Q: The target is a RidA family protein from Dikarya, with this sequence: MPEYTLTHDAPAPLPGIAVKAGGFLYTSGSVGMRPDGTMVSGTVQDRTRQVLANLRAVVEASGYTLGHTVKATCYLSDLERDFEAFNDVWKEVMPNPKPARTCIGVARLPAGGTDVEIELVLYKD

The starting binder is an antibody Fv: VH: QVQLVQSGAEVKKPGASVKVSCKASGYTFTYRRIHWVRQAPGQGLEWMGYISIRDGAPKYNEKFRGKATMTSDTSASTAYMELSSLRSDDTAVYYCARAGDFFTFLAYWGQGTTVTVSS VL: DIVMTQSPSTLSASVGDRVTITCKASQDIDIDLAWYQQKPGKAPKLLISDASTLQSGVPSRFSGSGSGTEFTLTISSLQPDDFATYFCQQDDSTPPTFGQGTKLEIK

Where does it sit on the target?

A: The modelled site is highly charged. It includes target Glu80, Arg81, Phe83, Glu84, Asn87, Asp88 and Lys91 in helices, and Asp78, Asn96, Pro97 and Lys98 in loops. Every structure and outcome here is a computed prediction, with no laboratory measurement behind it. Binder residues are marked VH or VL, unmarked residues are the target's, and numbering runs sequentially along each chain.

Q: What happens with VH p.Arg32Phe, in CDR-H1?

A: Predicted affinity decreases sharply, so the starting sequence remains the working design. VH Arg32 lies against target Glu84 and forms a salt bridge with it, which phenylalanine cannot do. Losing that charge pair may be the cause, but this candidate cannot be placed reliably enough to read its contacts.

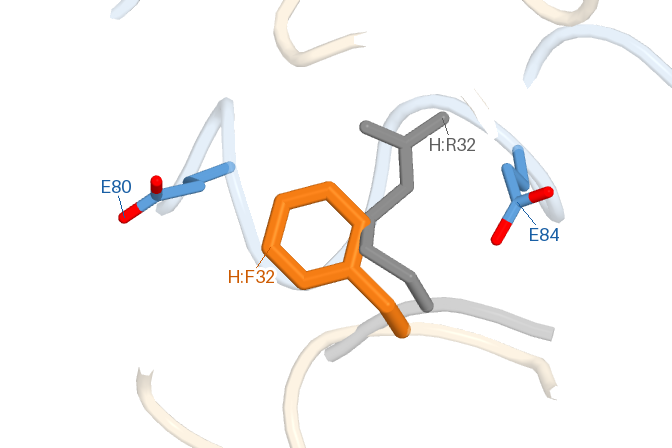
VH p.Arg32Phe is shown with the old side chain in gray, the new one in orange, and target Glu80 and Glu84 in blue. Each close-up shows one of several predicted models, with close polar atoms joined by dashes; the discussion ignores those that don't recur across predictions.

Q: What about VH p.Arg54His, in CDR-H2?

A: Predicted affinity is essentially unchanged, and the substitution is not kept. VH Arg54 pairs with target Asp82 but also presses against the like-charged Arg81. Histidine, usually neutral, keeps the Arg81 contact without the repulsion or the salt bridge, so the two effects may cancel. Elsewhere, VH Tyr31 leaves Arg81, and VL Asp30 trades its contacts with Pro97 and Lys98 for a hydrogen bond to Asn96.

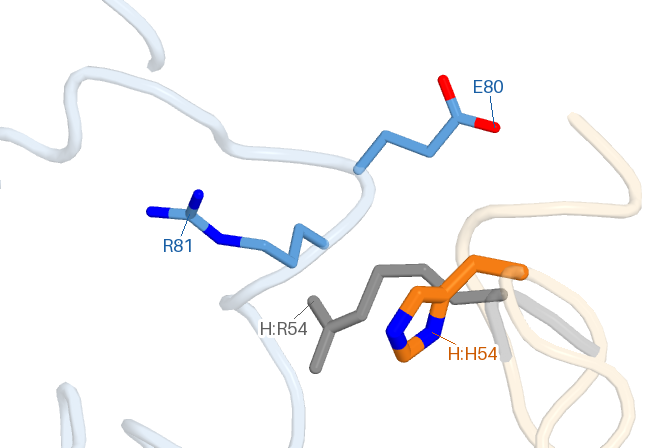
VH p.Arg54His is shown with target Glu80 and Arg81, the old binder overlaid on the new pose.

Q: How does a candidate with VH p.Tyr31Lys in CDR-H1 and VH p.Phe102Gly in CDR-H3 fare?

A: It outperforms the working design in silico, and both substitutions are carried forward. VH Tyr31 rests on target Glu80 and Arg81, whereas lysine keeps the Glu80 contact and forms a salt bridge with Asp78. VH position 102 only grazes Phe83 with either residue.

VH His35 also gains a hydrogen bond to Glu84, and VH Thr104 settles against Glu84 and Asn87. Meanwhile, Glu84 loses its packing with VH Arg32, and its salt bridge and backbone hydrogen bond with VH Arg33. A positive side chain plausibly suits the acidic Asp78 and Glu80, but neither substitution can be credited alone.

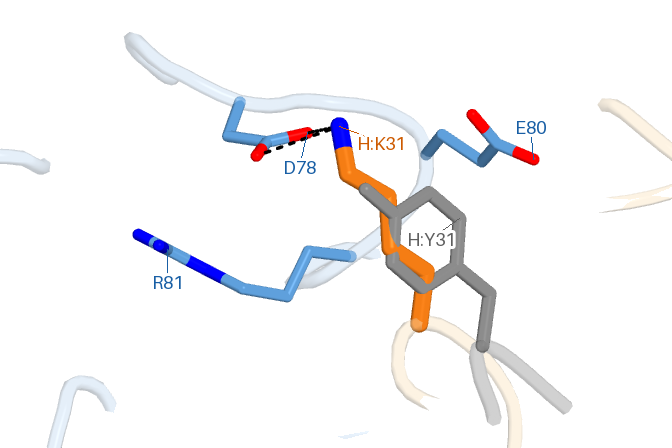
VH p.Tyr31Lys is shown with target Asp78, Glu80 and Arg81.

Q: And VH p.Phe103Ile, in CDR-H3?

A: This is expected to enhance affinity, and it joins the working design. Both the aromatic ring and the smaller, branched isoleucine make only glancing contact with target Phe83, and VH Thr104 comes away from Glu84. These contacts do not explain the gain.

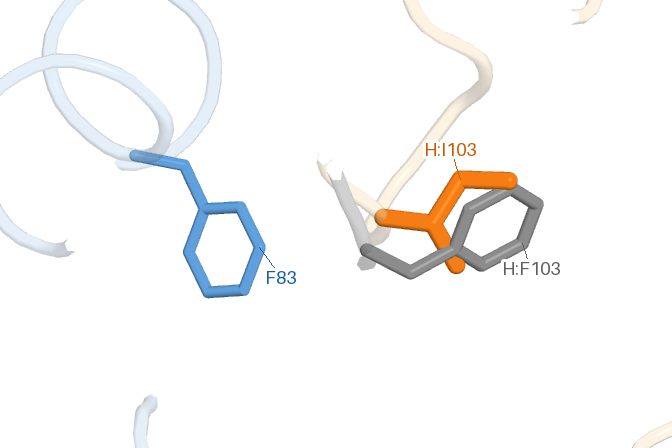
VH p.Phe103Ile is shown beside target Phe83.

Q: What does VL p.Asp30Glu do in CDR-L1?

A: It is expected to reduce affinity greatly and is dropped. VL Asp30 lies against target Lys98 and hydrogen-bonds to its backbone. Glutamate, one methylene longer, keeps both interactions and also reaches Pro97. However, VL Asp28 loses its packing and backbone hydrogen bond with Asn96. The extra length may unsettle the loop's fit, at a cost that a new hydrogen bond from VH Tyr50 to Asp88 does not repay.

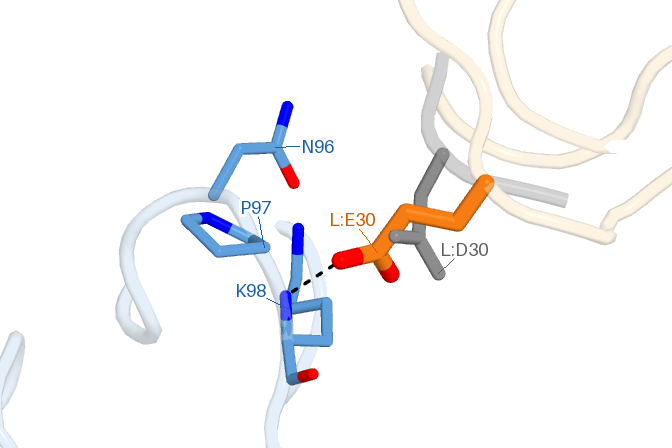
VL p.Asp30Glu is shown with target Asn96, Pro97 and Lys98.

Q: What comes of combining VH p.Arg33Gly in CDR-H1 with VL p.Asp91Asn in CDR-L3?

A: The candidate underperforms in silico by a wide margin, and neither substitution is kept. In the working design, VH Arg33 rests on target Glu84 and pairs with Asp88, while VL Asp91 makes a salt bridge and a backbone hydrogen bond with target Lys91. Glycine removes one charged side chain and asparagine neutralizes the other. Either loss could matter, and no dependable model of the complex emerges to show what replaces them.

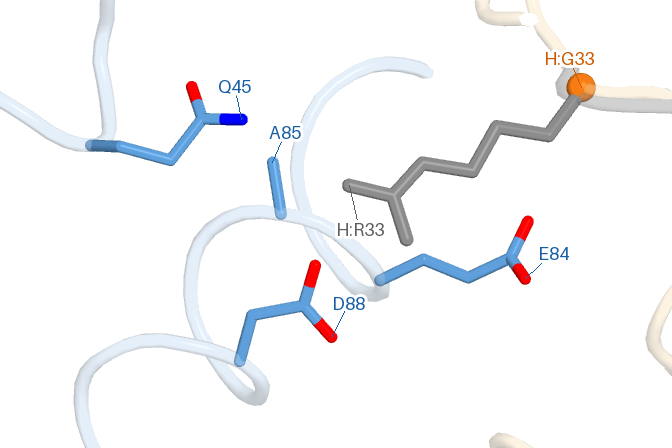
VH p.Arg33Gly is shown with target Gln45, Glu84, Ala85 and Asp88, the candidate overlaid on the earlier design's pose.

Q: How about VH p.Ala99His, in CDR-H3?

A: Predicted affinity decreases, so alanine stays. Both residues sit against target Glu84, and the candidate even gains salt bridges from VH Arg33 to Glu84 and from VH Arg54 to Asp82. The ring may be too bulky here, though the contacts themselves do not account for the decline.

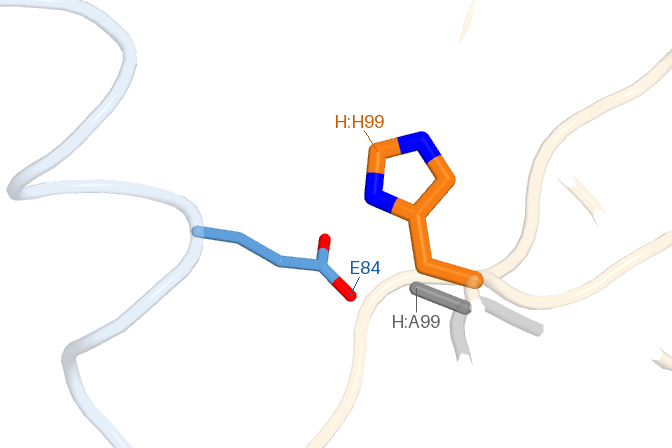
VH p.Ala99His is shown beside target Glu84.

Q: What does VH p.Arg54His do in the current working design?

A: Here predicted affinity increases, and the substitution is adopted. Histidine again keeps contact with target Arg81 while removing a positive charge from beside it. In this background, though, VH Arg54 has no salt bridge with Asp82 to give up. Relieving the repulsion probably comes without the earlier cost, which suggests how one substitution can fare differently as its surroundings change.

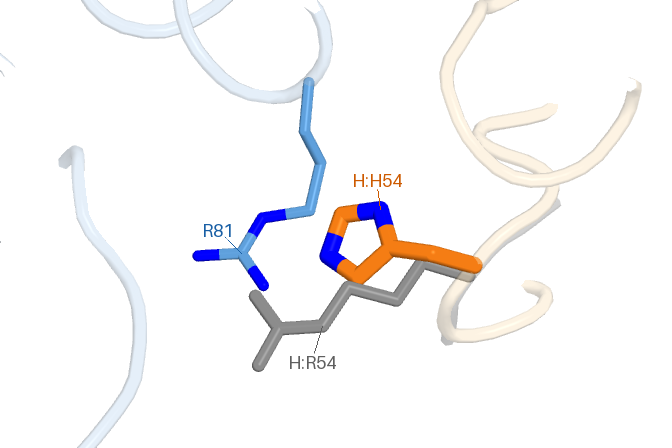
VH p.Arg54His is shown beside target Arg81.

Q: And VH p.Ile103Val, back in CDR-H3?

A: The candidate performs about equally in silico, so isoleucine stays. Valine is similarly branched but one carbon smaller, and both merely brush target Phe83, leaving little contact to gain or lose.

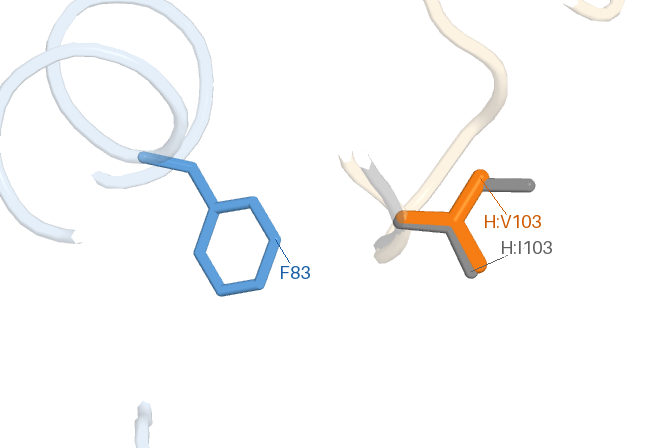
VH p.Ile103Val is shown with target Phe83.

Q: What is the effect of VL p.Ile29Val, in CDR-L1?

A: No real change in affinity is expected, and it is not adopted. Either hydrophobic side chain scarcely reaches target Asn96, so the trimmed carbon probably matters little to the interface.

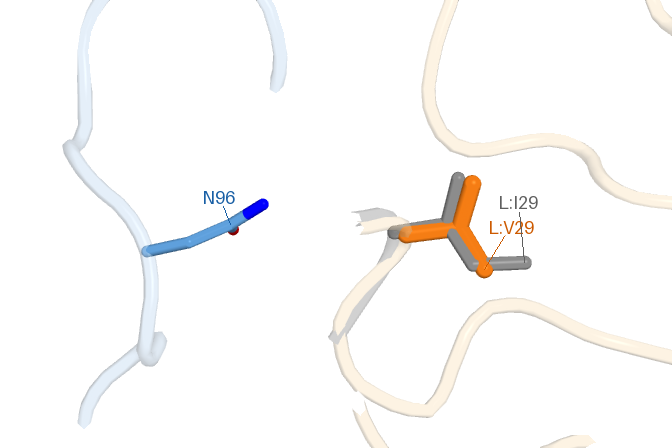
VL p.Ile29Val is shown with target Asn96.

Q: What about VH p.Gly56Ser, in CDR-H2?

A: Predicted affinity holds level, and glycine remains. Neither residue makes a consistent contact with the target, so the added hydroxyl apparently finds no partner there.

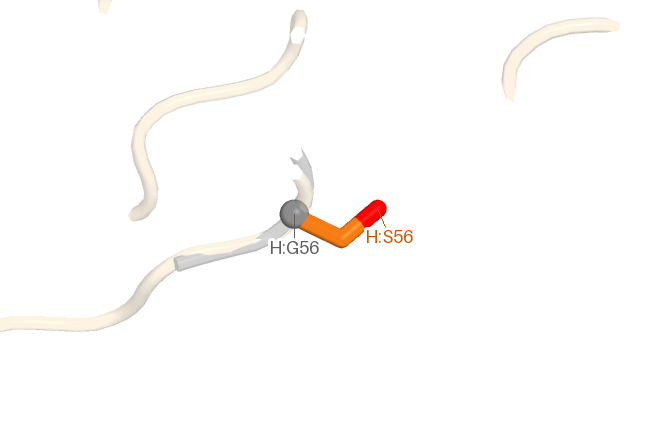
VH p.Gly56Ser is shown with no target residue near enough to draw.

Q: How does VL p.Ile29Val fare together with VL p.Asp92Leu, in CDR-L3?

A: The pair roughly matches the working design in silico and is not carried forward. VL Asp92 forms a salt bridge with target Lys98, whereas leucine leans on target Lys91. VL position 29 loses its faint contact with Asn96. Meanwhile, VL Asp32 gains packing and a salt bridge with Lys91, and VL Asp28 adds a hydrogen bond to Asn96. These gains may offset the lost charge pair.

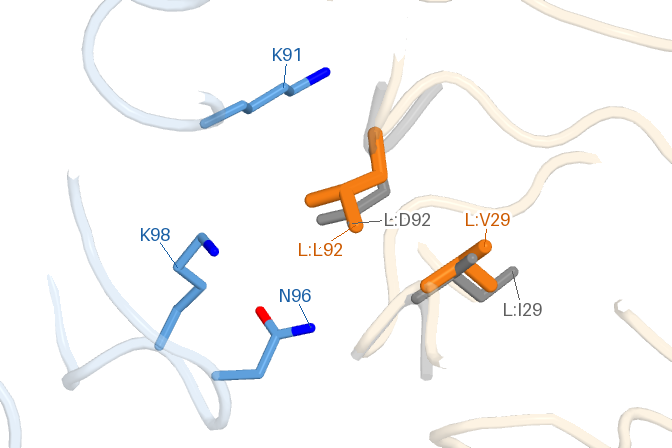
VL p.Asp92Leu and VL p.Ile29Val are shown with target Lys91, Asn96 and Lys98.

Q: What happens with VL p.Asp30Thr, in CDR-L1?

A: It is expected to reduce affinity, so aspartate stays. The branched threonine lies against target Asn96, Pro97 and Lys98 but lacks aspartate's hydrogen bond to the Lys98 backbone. VL Asp28 again loses its packing against Asn96, and VH Thr104 loses its hydrogen bond to Lys91. Broader contact here seems to come at the expense of other interactions.

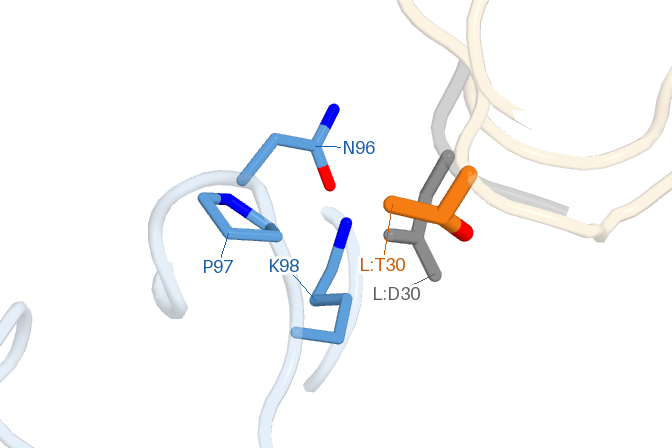
VL p.Asp30Thr is shown with target Asn96, Pro97 and Lys98.

Q: And VL p.Asp91Ala, in CDR-L3?

A: Predicted affinity stays about the same, and the working design stands. Alanine keeps the backbone hydrogen bond to target Lys91 and gives up the salt bridge, but VL Asp32 pairs with that lysine instead, which may compensate. This hints that losing VH Arg33 is the larger problem in the earlier double substitution, although that candidate has asparagine here and a different background.

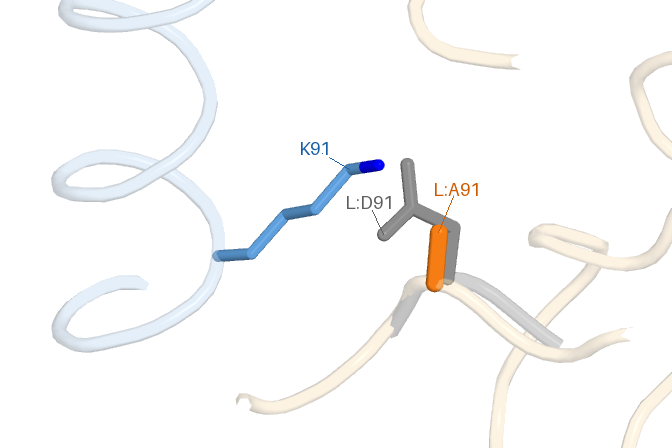
VL p.Asp91Ala is shown beside target Lys91.

Q: What does VL p.Asp30Gly do in CDR-L1?

A: It leaves predicted affinity roughly where it is and is not kept. Glycine loses both the packing and the hydrogen bond with target Lys98, and only skims Asn96. That bond therefore seems not to decide the outcome: glutamate keeps it and underperforms, while glycine manages without it. Glutamate and threonine both press on Pro97 and cost VL Asp28 its packing against Asn96, so awkward bulk is a likelier explanation.

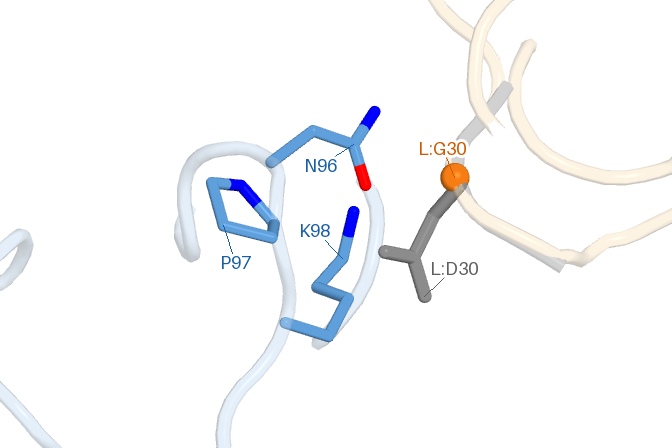
VL p.Asp30Gly is shown with target Asn96, Pro97 and Lys98.

Q: How about VH p.Lys31Asn in CDR-H1 with VH p.His54Arg in CDR-H2?

A: Predicted affinity decreases steeply, and both are discarded. VH Lys31 lies along target Asp78, Glu80 and Arg81 and forms a salt bridge with Asp78, while the shorter, neutral asparagine keeps only the Arg81 contact. VH Arg54 touches Arg81 as histidine does, but restores the like charge. It also pairs with Asp82, and VH Arg32 gains a hydrogen bond to the Glu80 backbone. The lost Asp78 pairing and renewed repulsion may outweigh these gains, though their shares cannot be separated.

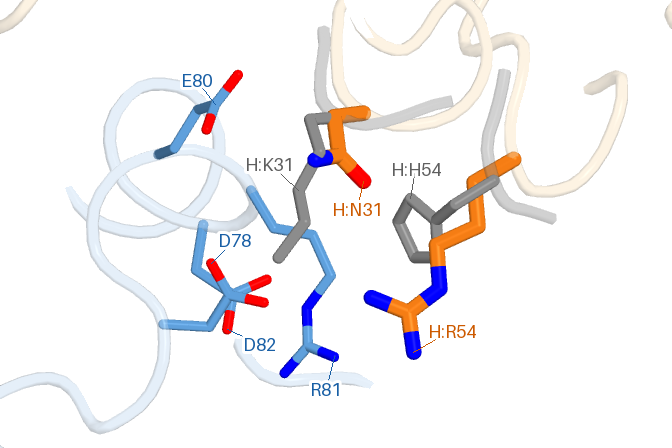
VH p.Lys31Asn and VH p.His54Arg are shown with target Asp78, Glu80, Arg81 and Asp82.

Q: Which design is best overall?

A: The one carrying VH p.Tyr31Lys, p.Arg54His, p.Phe102Gly and p.Phe103Ile, with VL unchanged. It far outperforms the start in silico, and its interface is predicted with confidence. Its sequence is: VH: QVQLVQSGAEVKKPGASVKVSCKASGYTFTKRRIHWVRQAPGQGLEWMGYISIHDGAPKYNEKFRGKATMTSDTSASTAYMELSSLRSDDTAVYYCARAGDGITFLAYWGQGTTVTVSS VL: DIVMTQSPSTLSASVGDRVTITCKASQDIDIDLAWYQQKPGKAPKLLISDASTLQSGVPSRFSGSGSGTEFTLTISSLQPDDFATYFCQQDDSTPPTFGQGTKLEIK

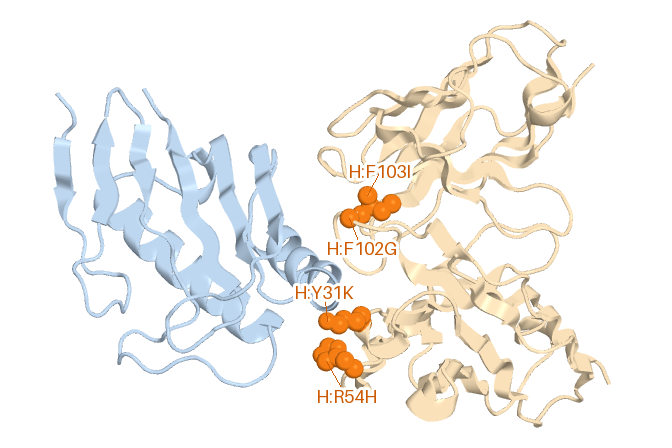
The whole final complex is shown with the target in pale blue, the binder in pale orange, and side chains that differ from the start as orange spheres.

Q: What does this target want from a binder?

A: The predictions favor matching charge locally. On the acidic side, that means VH Lys31 by target Asp78, VH Arg32 by Glu80 and VH Arg33 by Asp88. Beside Arg81, they favor the largely neutral VH His54, at least when arginine has no Asp82 pairing to offer. Glu84 takes a hydrogen bond from VH His35 and sits against the small VH Ala99, while the polar VH Thr104 meets Asn87 and Lys91. Isoleucine or valine suits VH position 103, for unclear reasons.

VL supplies acidic partners for target Lys91 and Lys98, though VL Asp91 or VL Asp92 appears replaceable when VL Asp32 engages Lys91. The predictions also favor keeping VL Asp28 against Asn96, with aspartate or glycine at VL position 30. They disfavor glutamate or threonine there, histidine at VH position 99, and candidates that strip positive charge from VH positions 31 to 33.